A binder for Immunity protein 8 of a polymorphic toxin system, from Nocardiopsaceae, faces a site with two kinds of chemistry. Leucines and aromatic rings line the target's helices, while acidic side chains lie around them. Covering the first kind sheds water at a profit, but burying the second without a partner has a cost.

Target sequence: MSTFVIEKFTPEIHTLIIAPAGVCPDMRERWSYELFCDDRLIFAGSDLGSPSGVTEDEVAAHALLWLTLQPGDTDEEYFADYTPDQRAWCAENAETLSMCLYDENGSDVMDLSPYRVED

Starting minibinder, 91 residues: PPDLRELLRKTKYASDETVDKIADVVEKADFKNMLRYLMAIKKALKLARKSKDPEKRNKFFEQVADVFAYGSIDLKEMLKKIKEIYERIFL

Every structure and binding effect here is computed, and none is measured. Each step makes replacements in the parent sequence, the best binder so far, and is judged against it.

The first step combines F31K and L38V, and the predicted effect is strongly negative. In the parent sequence, both positions lie on the binder's third helix, F31 against target P51, V54 and H62, and L38 against target L65 and W66. The variant cannot be placed reliably. Swapping a ring for a charge while shortening a leucine probably removes too much nonpolar contact.

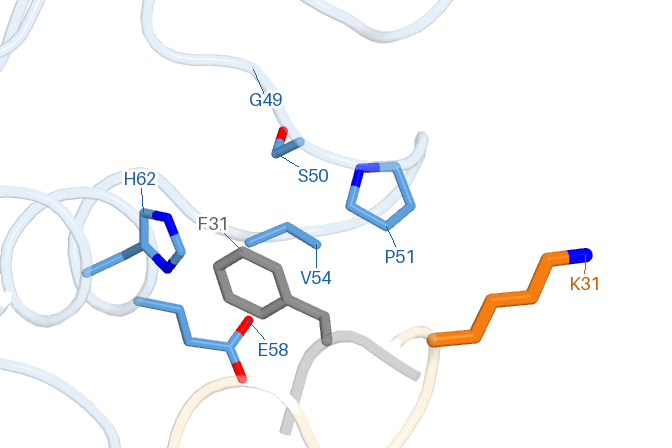
F31K, overlaid on the parent's pose near target P51, V54 and H62, with the old side chain gray, the new one orange and target residues blue. These views use one predicted model apiece and draw its polar contacts as dashes; some don't hold up in repeat predictions, and the text doesn't count them.

With K46M and R49Y, the design scores level with the parent sequence, which is retained. Methionine still touches target E95 but gives up lysine's salt bridge. Tyrosine loses arginine's hydrogen bond to the target P71 backbone and lies against G72 and D73. New packing, including binder L7 on target W66, may offset the lost polar bonds.

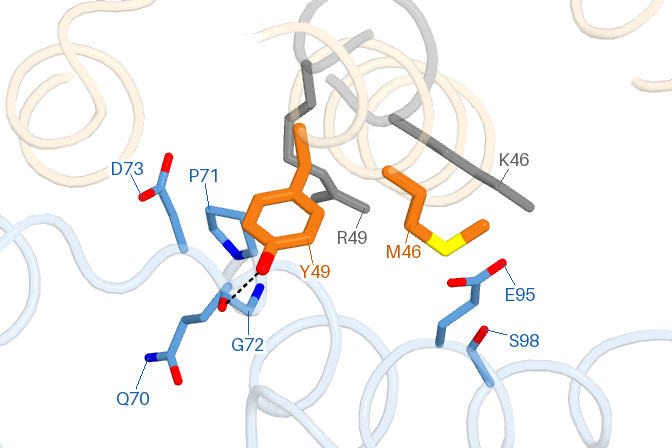
R49Y and K46M near target P71, G72, D73 and E95.

Together, P2D, K59D and D74E are computed to be favorable, and all three enter the parent sequence. Binder positions 59 and 74 make no lasting target contact. In the N-terminal loop, D2 touches target W66 as proline did, while binder P1 gains target Y33. A more flexible terminus may settle better, though no single replacement can be credited.

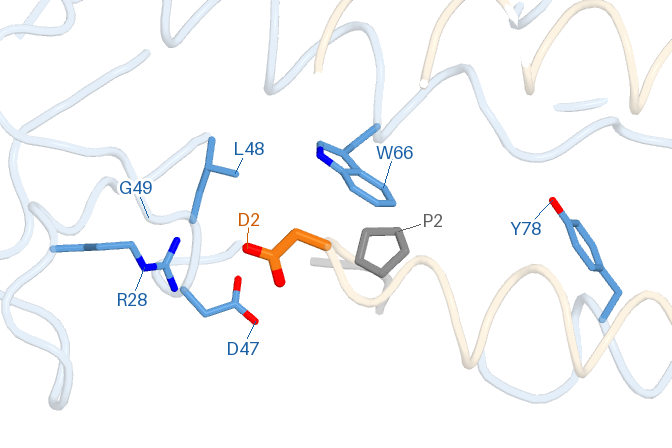
P2D near target R28, D47, G49 and W66.

D2E with F31N is expected to hurt badly. The longer glutamate loses hold of target W66. Asparagine keeps target P51 and V54 but no longer reaches S50, E58 or H62, suggesting that a small amide is a poor substitute for a broad ring.

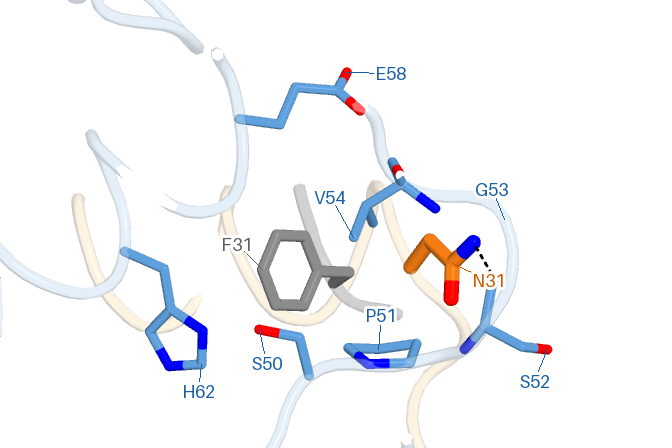
F31N near target P51, V54, E58 and H62.

The next step, P1Y with K10L, scores below the parent sequence. Binder residue 1 trades packing against target Y33 and D47 for backbone hydrogen bonds to D47. On the first helix, L10 touches target Y78 just as lysine did. The new bonds, which must compete with water, may not repay the lost packing.

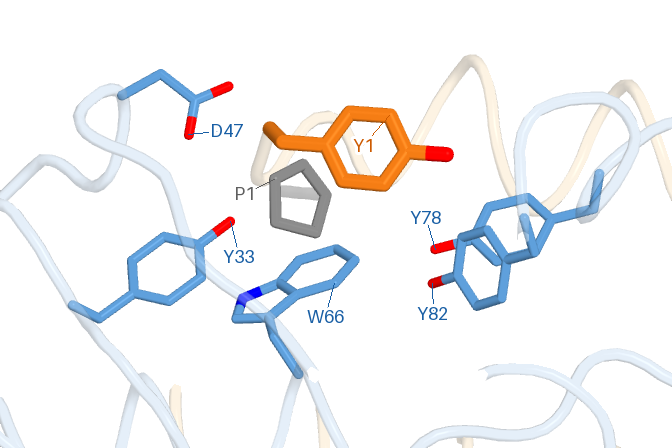
P1Y near target Y33, D47 and W66.

A variant carrying M34D, R36E and K46A is much less likely to bind, by the model. Aspartate only grazes target H62, where methionine rested. Glutamate turns a salt bridge with target D108 into a meeting of like charges, and alanine drops the bridge to target E95. Each change plausibly costs the third helix some grip.

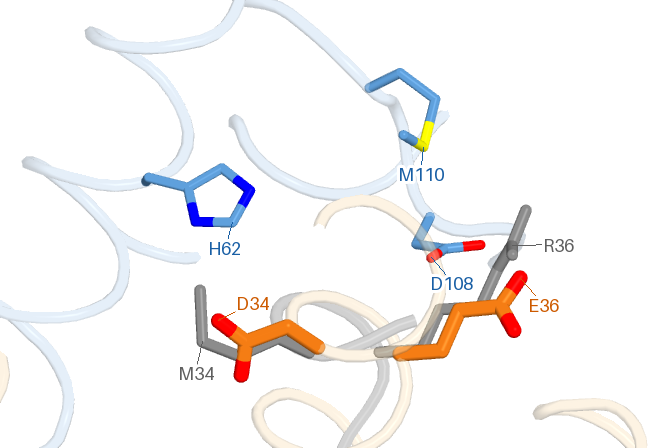
R36E and M34D near target H62, D108 and M110.

For F31M plus L35T, the predicted effect is sharply negative. The parent's L35 lies against target H62, L65 and M110, one helical turn from F31. No dependable pose emerges for the variant, but losing a rigid ring and shrinking its neighbor to a polar residue probably breaks up a continuous nonpolar surface.

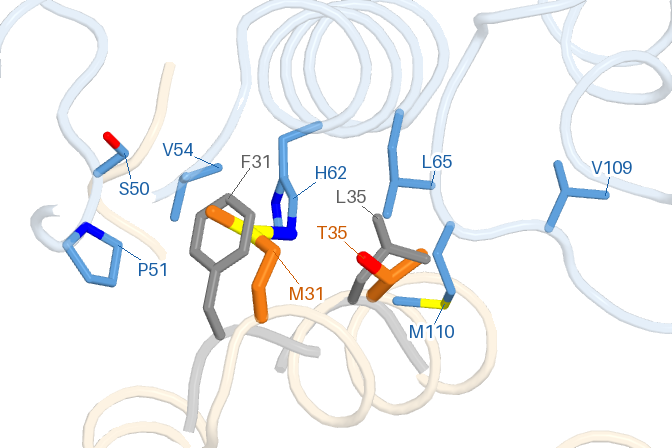
F31M and L35T near target P51, V54, H62 and L65.

Pairing F31L with L75E scores far below the parent sequence. Again the binder's placement is uncertain. Leucine is hydrophobic but lacks phenylalanine's flat face, and glutamate puts a negative charge on the fifth helix where L75 touched target D108. Either could be responsible.

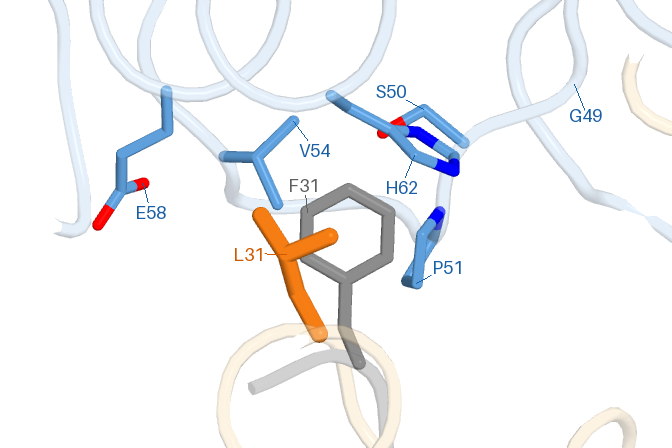
F31L near target P51, V54, E58 and H62.

K43E and A69L are expected to help, and both are carried forward. Neither binder position touches the target steadily, before or after, so contacts do not explain the gain. An effect on the binder's own helices is possible.

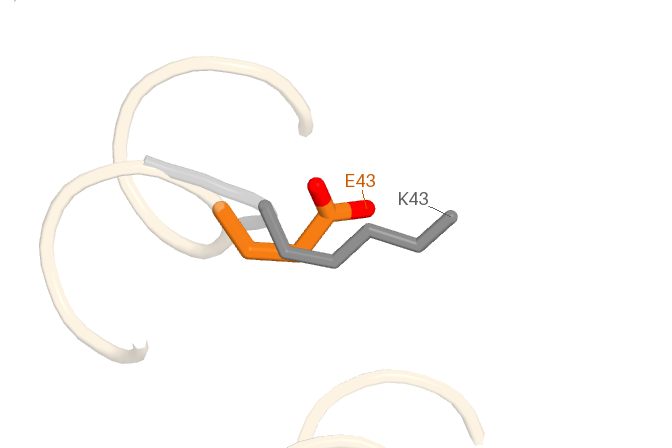
K43E, with no target residue close enough to draw.

The combination of D2S, E6Q and M39Q is computed to be unfavorable. In the updated parent sequence, D2 forms a salt bridge with target R28, hydrogen-bonds to the G49 backbone and touches L48 and W66. Serine keeps only W66. On the third helix, M39 spans target L65, L101 and D108, whereas glutamine keeps only L65. Position 6 stays off the interface, so the other two are likelier causes.

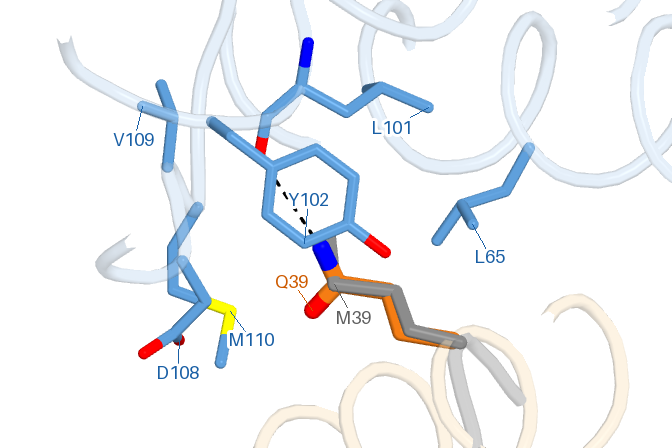
M39Q near target L65, L101 and D108.

F31N with M39K makes binding far less likely, by the model. Here asparagine hydrogen-bonds to target H62 but loses E58, while lysine bonds to the backbone of target L101 and V109. Extra hydrogen bonds need not be a gain: stripping water from polar groups in largely nonpolar surroundings may cost more than they return.

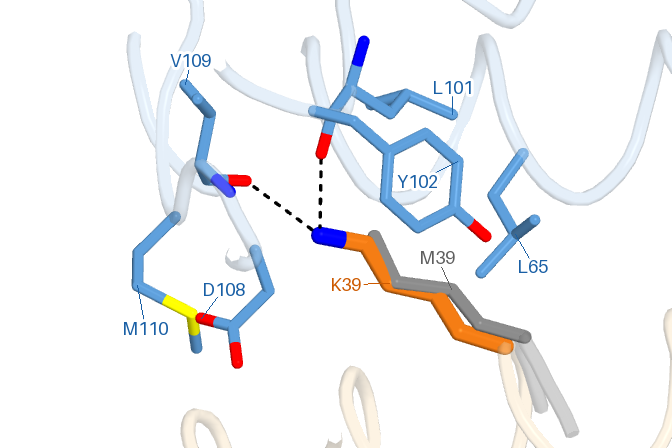
M39K near target L65, L101, Y102 and V109.

D2Y and L38I have a negative predicted effect. Isoleucine preserves leucine's contacts with target L65 and W66. Tyrosine also touches W66 but forfeits aspartate's links to target R28, L48 and G49. That loss is the more visible explanation, although isoleucine's branching also suits helices less well.

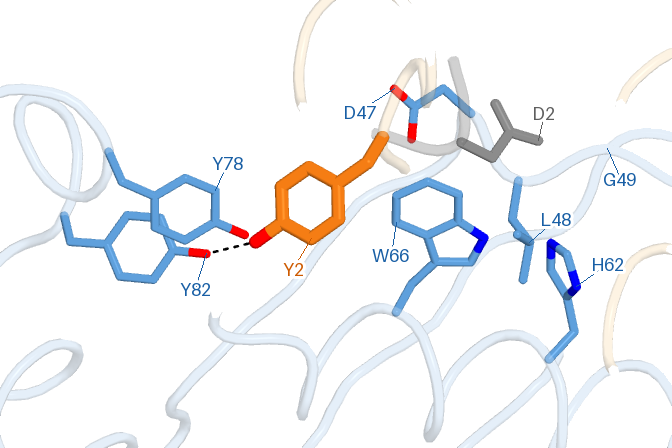
D2Y near target L48, G49 and W66.

A step with D2T and L7V scores below the parent sequence. Threonine hydrogen-bonds to target D47 in place of the links to R28 and G49. On the first helix, residue 7 leaves target W66 for P71 and Y78. The new partners apparently do not make up for the old.

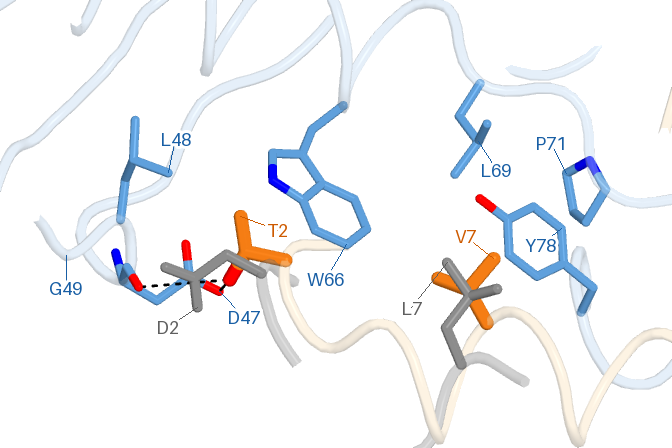
D2T and L7V near target D47, W66, P71 and Y78.

L38F with R49F is computed to be about neutral, and the parent sequence stands. F38 keeps target L65 and W66 and adds H62, while F49 extends from target P71 to G72 and D73. Both sites seem to have room for a ring, yet the wider contact brings no evident benefit.

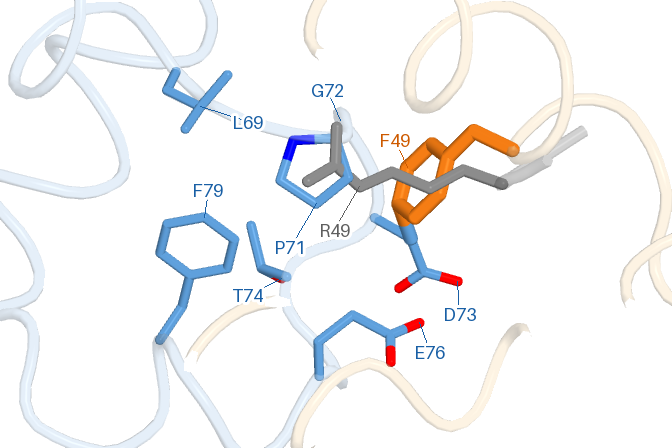
R49F near target P71, G72 and D73.

Introducing L7Y and L75K is expected to hurt. Tyrosine keeps target W66, adds L69 and Y78, and hydrogen-bonds to the backbone of target L69 and Q70. Lysine, however, only brushes target Y102 and D108, where leucine sat snugly. That loss may outweigh whatever tyrosine adds.

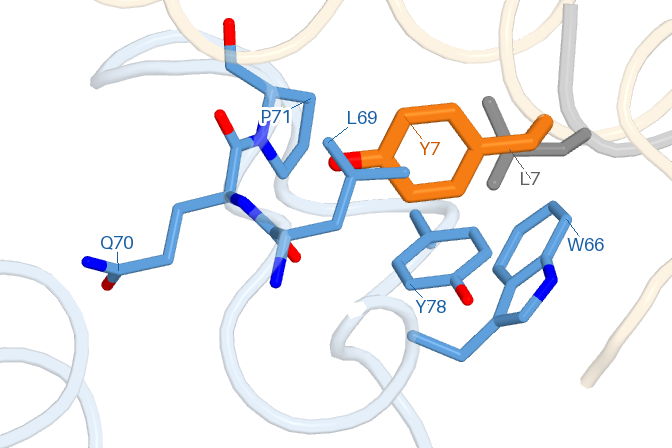
L7Y near target W66, L69, Q70 and Y78.

D2P together with L75P is computed to be highly unfavorable. Restoring proline at position 2 removes the bonds to target R28 and G49. P75 loses target Y102 and, lacking a backbone NH, may distort its helix. Binder R36 also loses its bridge to target D108, and binder K42 its bond to target T68.

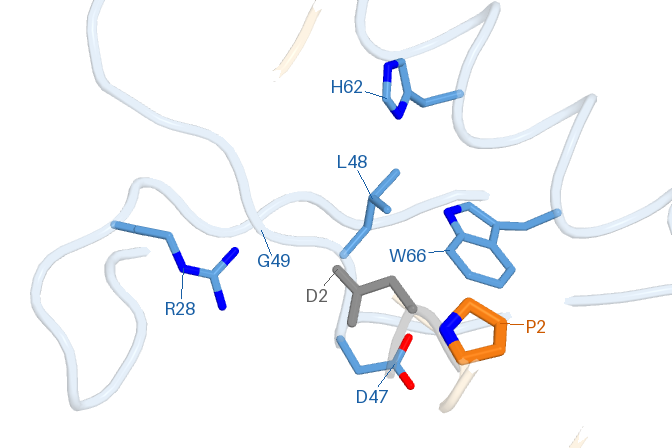
D2P near target R28, G49 and W66.

With R36Q and M39K, the design is less likely to bind, by the model. Glutamine scarcely reaches target D108, and K39 takes over the salt bridge while bonding to the target L101 and V109 backbone. Moving the positive charge among nonpolar residues seems a poor exchange.

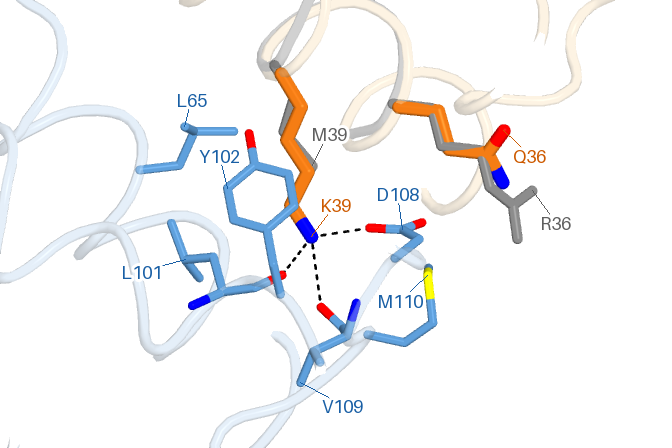
M39K and R36Q near target L101, D108 and V109.

M39L with R49E scores above the parent sequence, and both replacements are kept. Leucine retains target L65 and L101 and exchanges D108 for Y102 and V109, a more hydrophobic set of neighbors. E49 shifts from target P71 to G72 and D73, bringing like charges close, but binder K52 gains a salt bridge to D73. Better nonpolar packing is a plausible cause, though the two replacements are not tested separately.

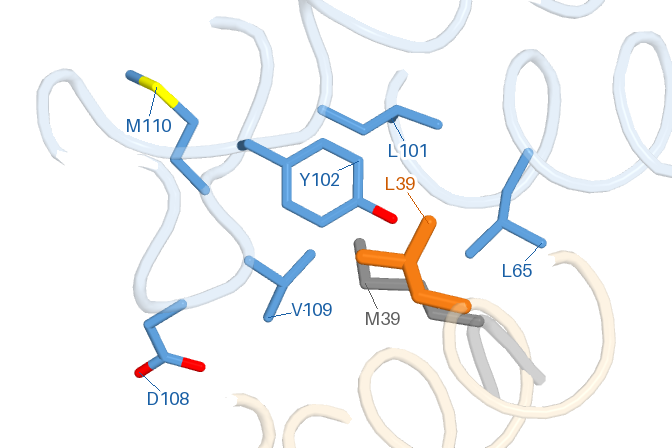
M39L near target L65, L101, Y102 and V109.

The best design overall carries P2D, M39L, K43E, R49E, K59D, A69L and D74E. It scores far above the starting binder, and its interface is predicted with confidence.

Final sequence: PDDLRELLRKTKYASDETVDKIADVVEKADFKNMLRYLLAIKEALKLAEKSKDPEKRNDFFEQVADVFLYGSIELKEMLKKIKEIYERIFL

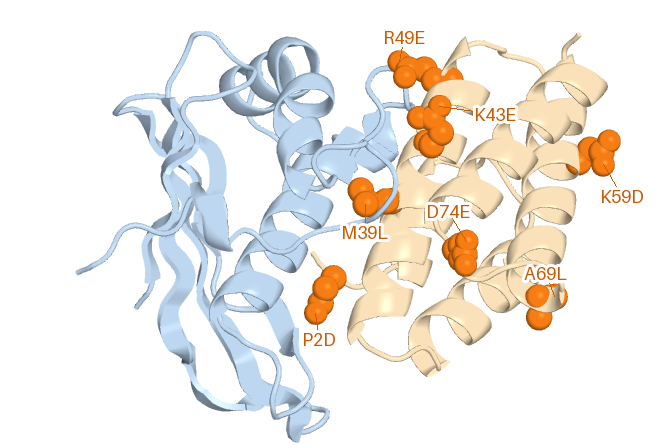
The final complex, with the target pale blue, the binder pale orange and side chains that differ from the start as orange spheres.

The predictions favor a binder whose third helix presents an unbroken nonpolar face: phenylalanine at 31 against target P51, V54 and H62, methionine at 34, and leucines at 35, 38 and 39 across target L65, W66, L101 and V109. Position 38 appears to accept phenylalanine too. On the flanks, they favor leucine at 7 against target W66 and at 75 against target Y102.

Around that face, the preferred charges meet specific partners: binder D2 with target R28, binder R36 with target D108, and binder K52 with target D73. Position 49 is permissive, and the salt bridge from binder K46 seems dispensable. Because replacements come in groups, these assignments remain inferences. The predictions argue against losing the ring at 31, placing polar or charged side chains at 34, 35, 39 or 75, putting proline at 75, and giving up the aspartate at 2 or the arginine at 36, even when new hydrogen bonds appear in return.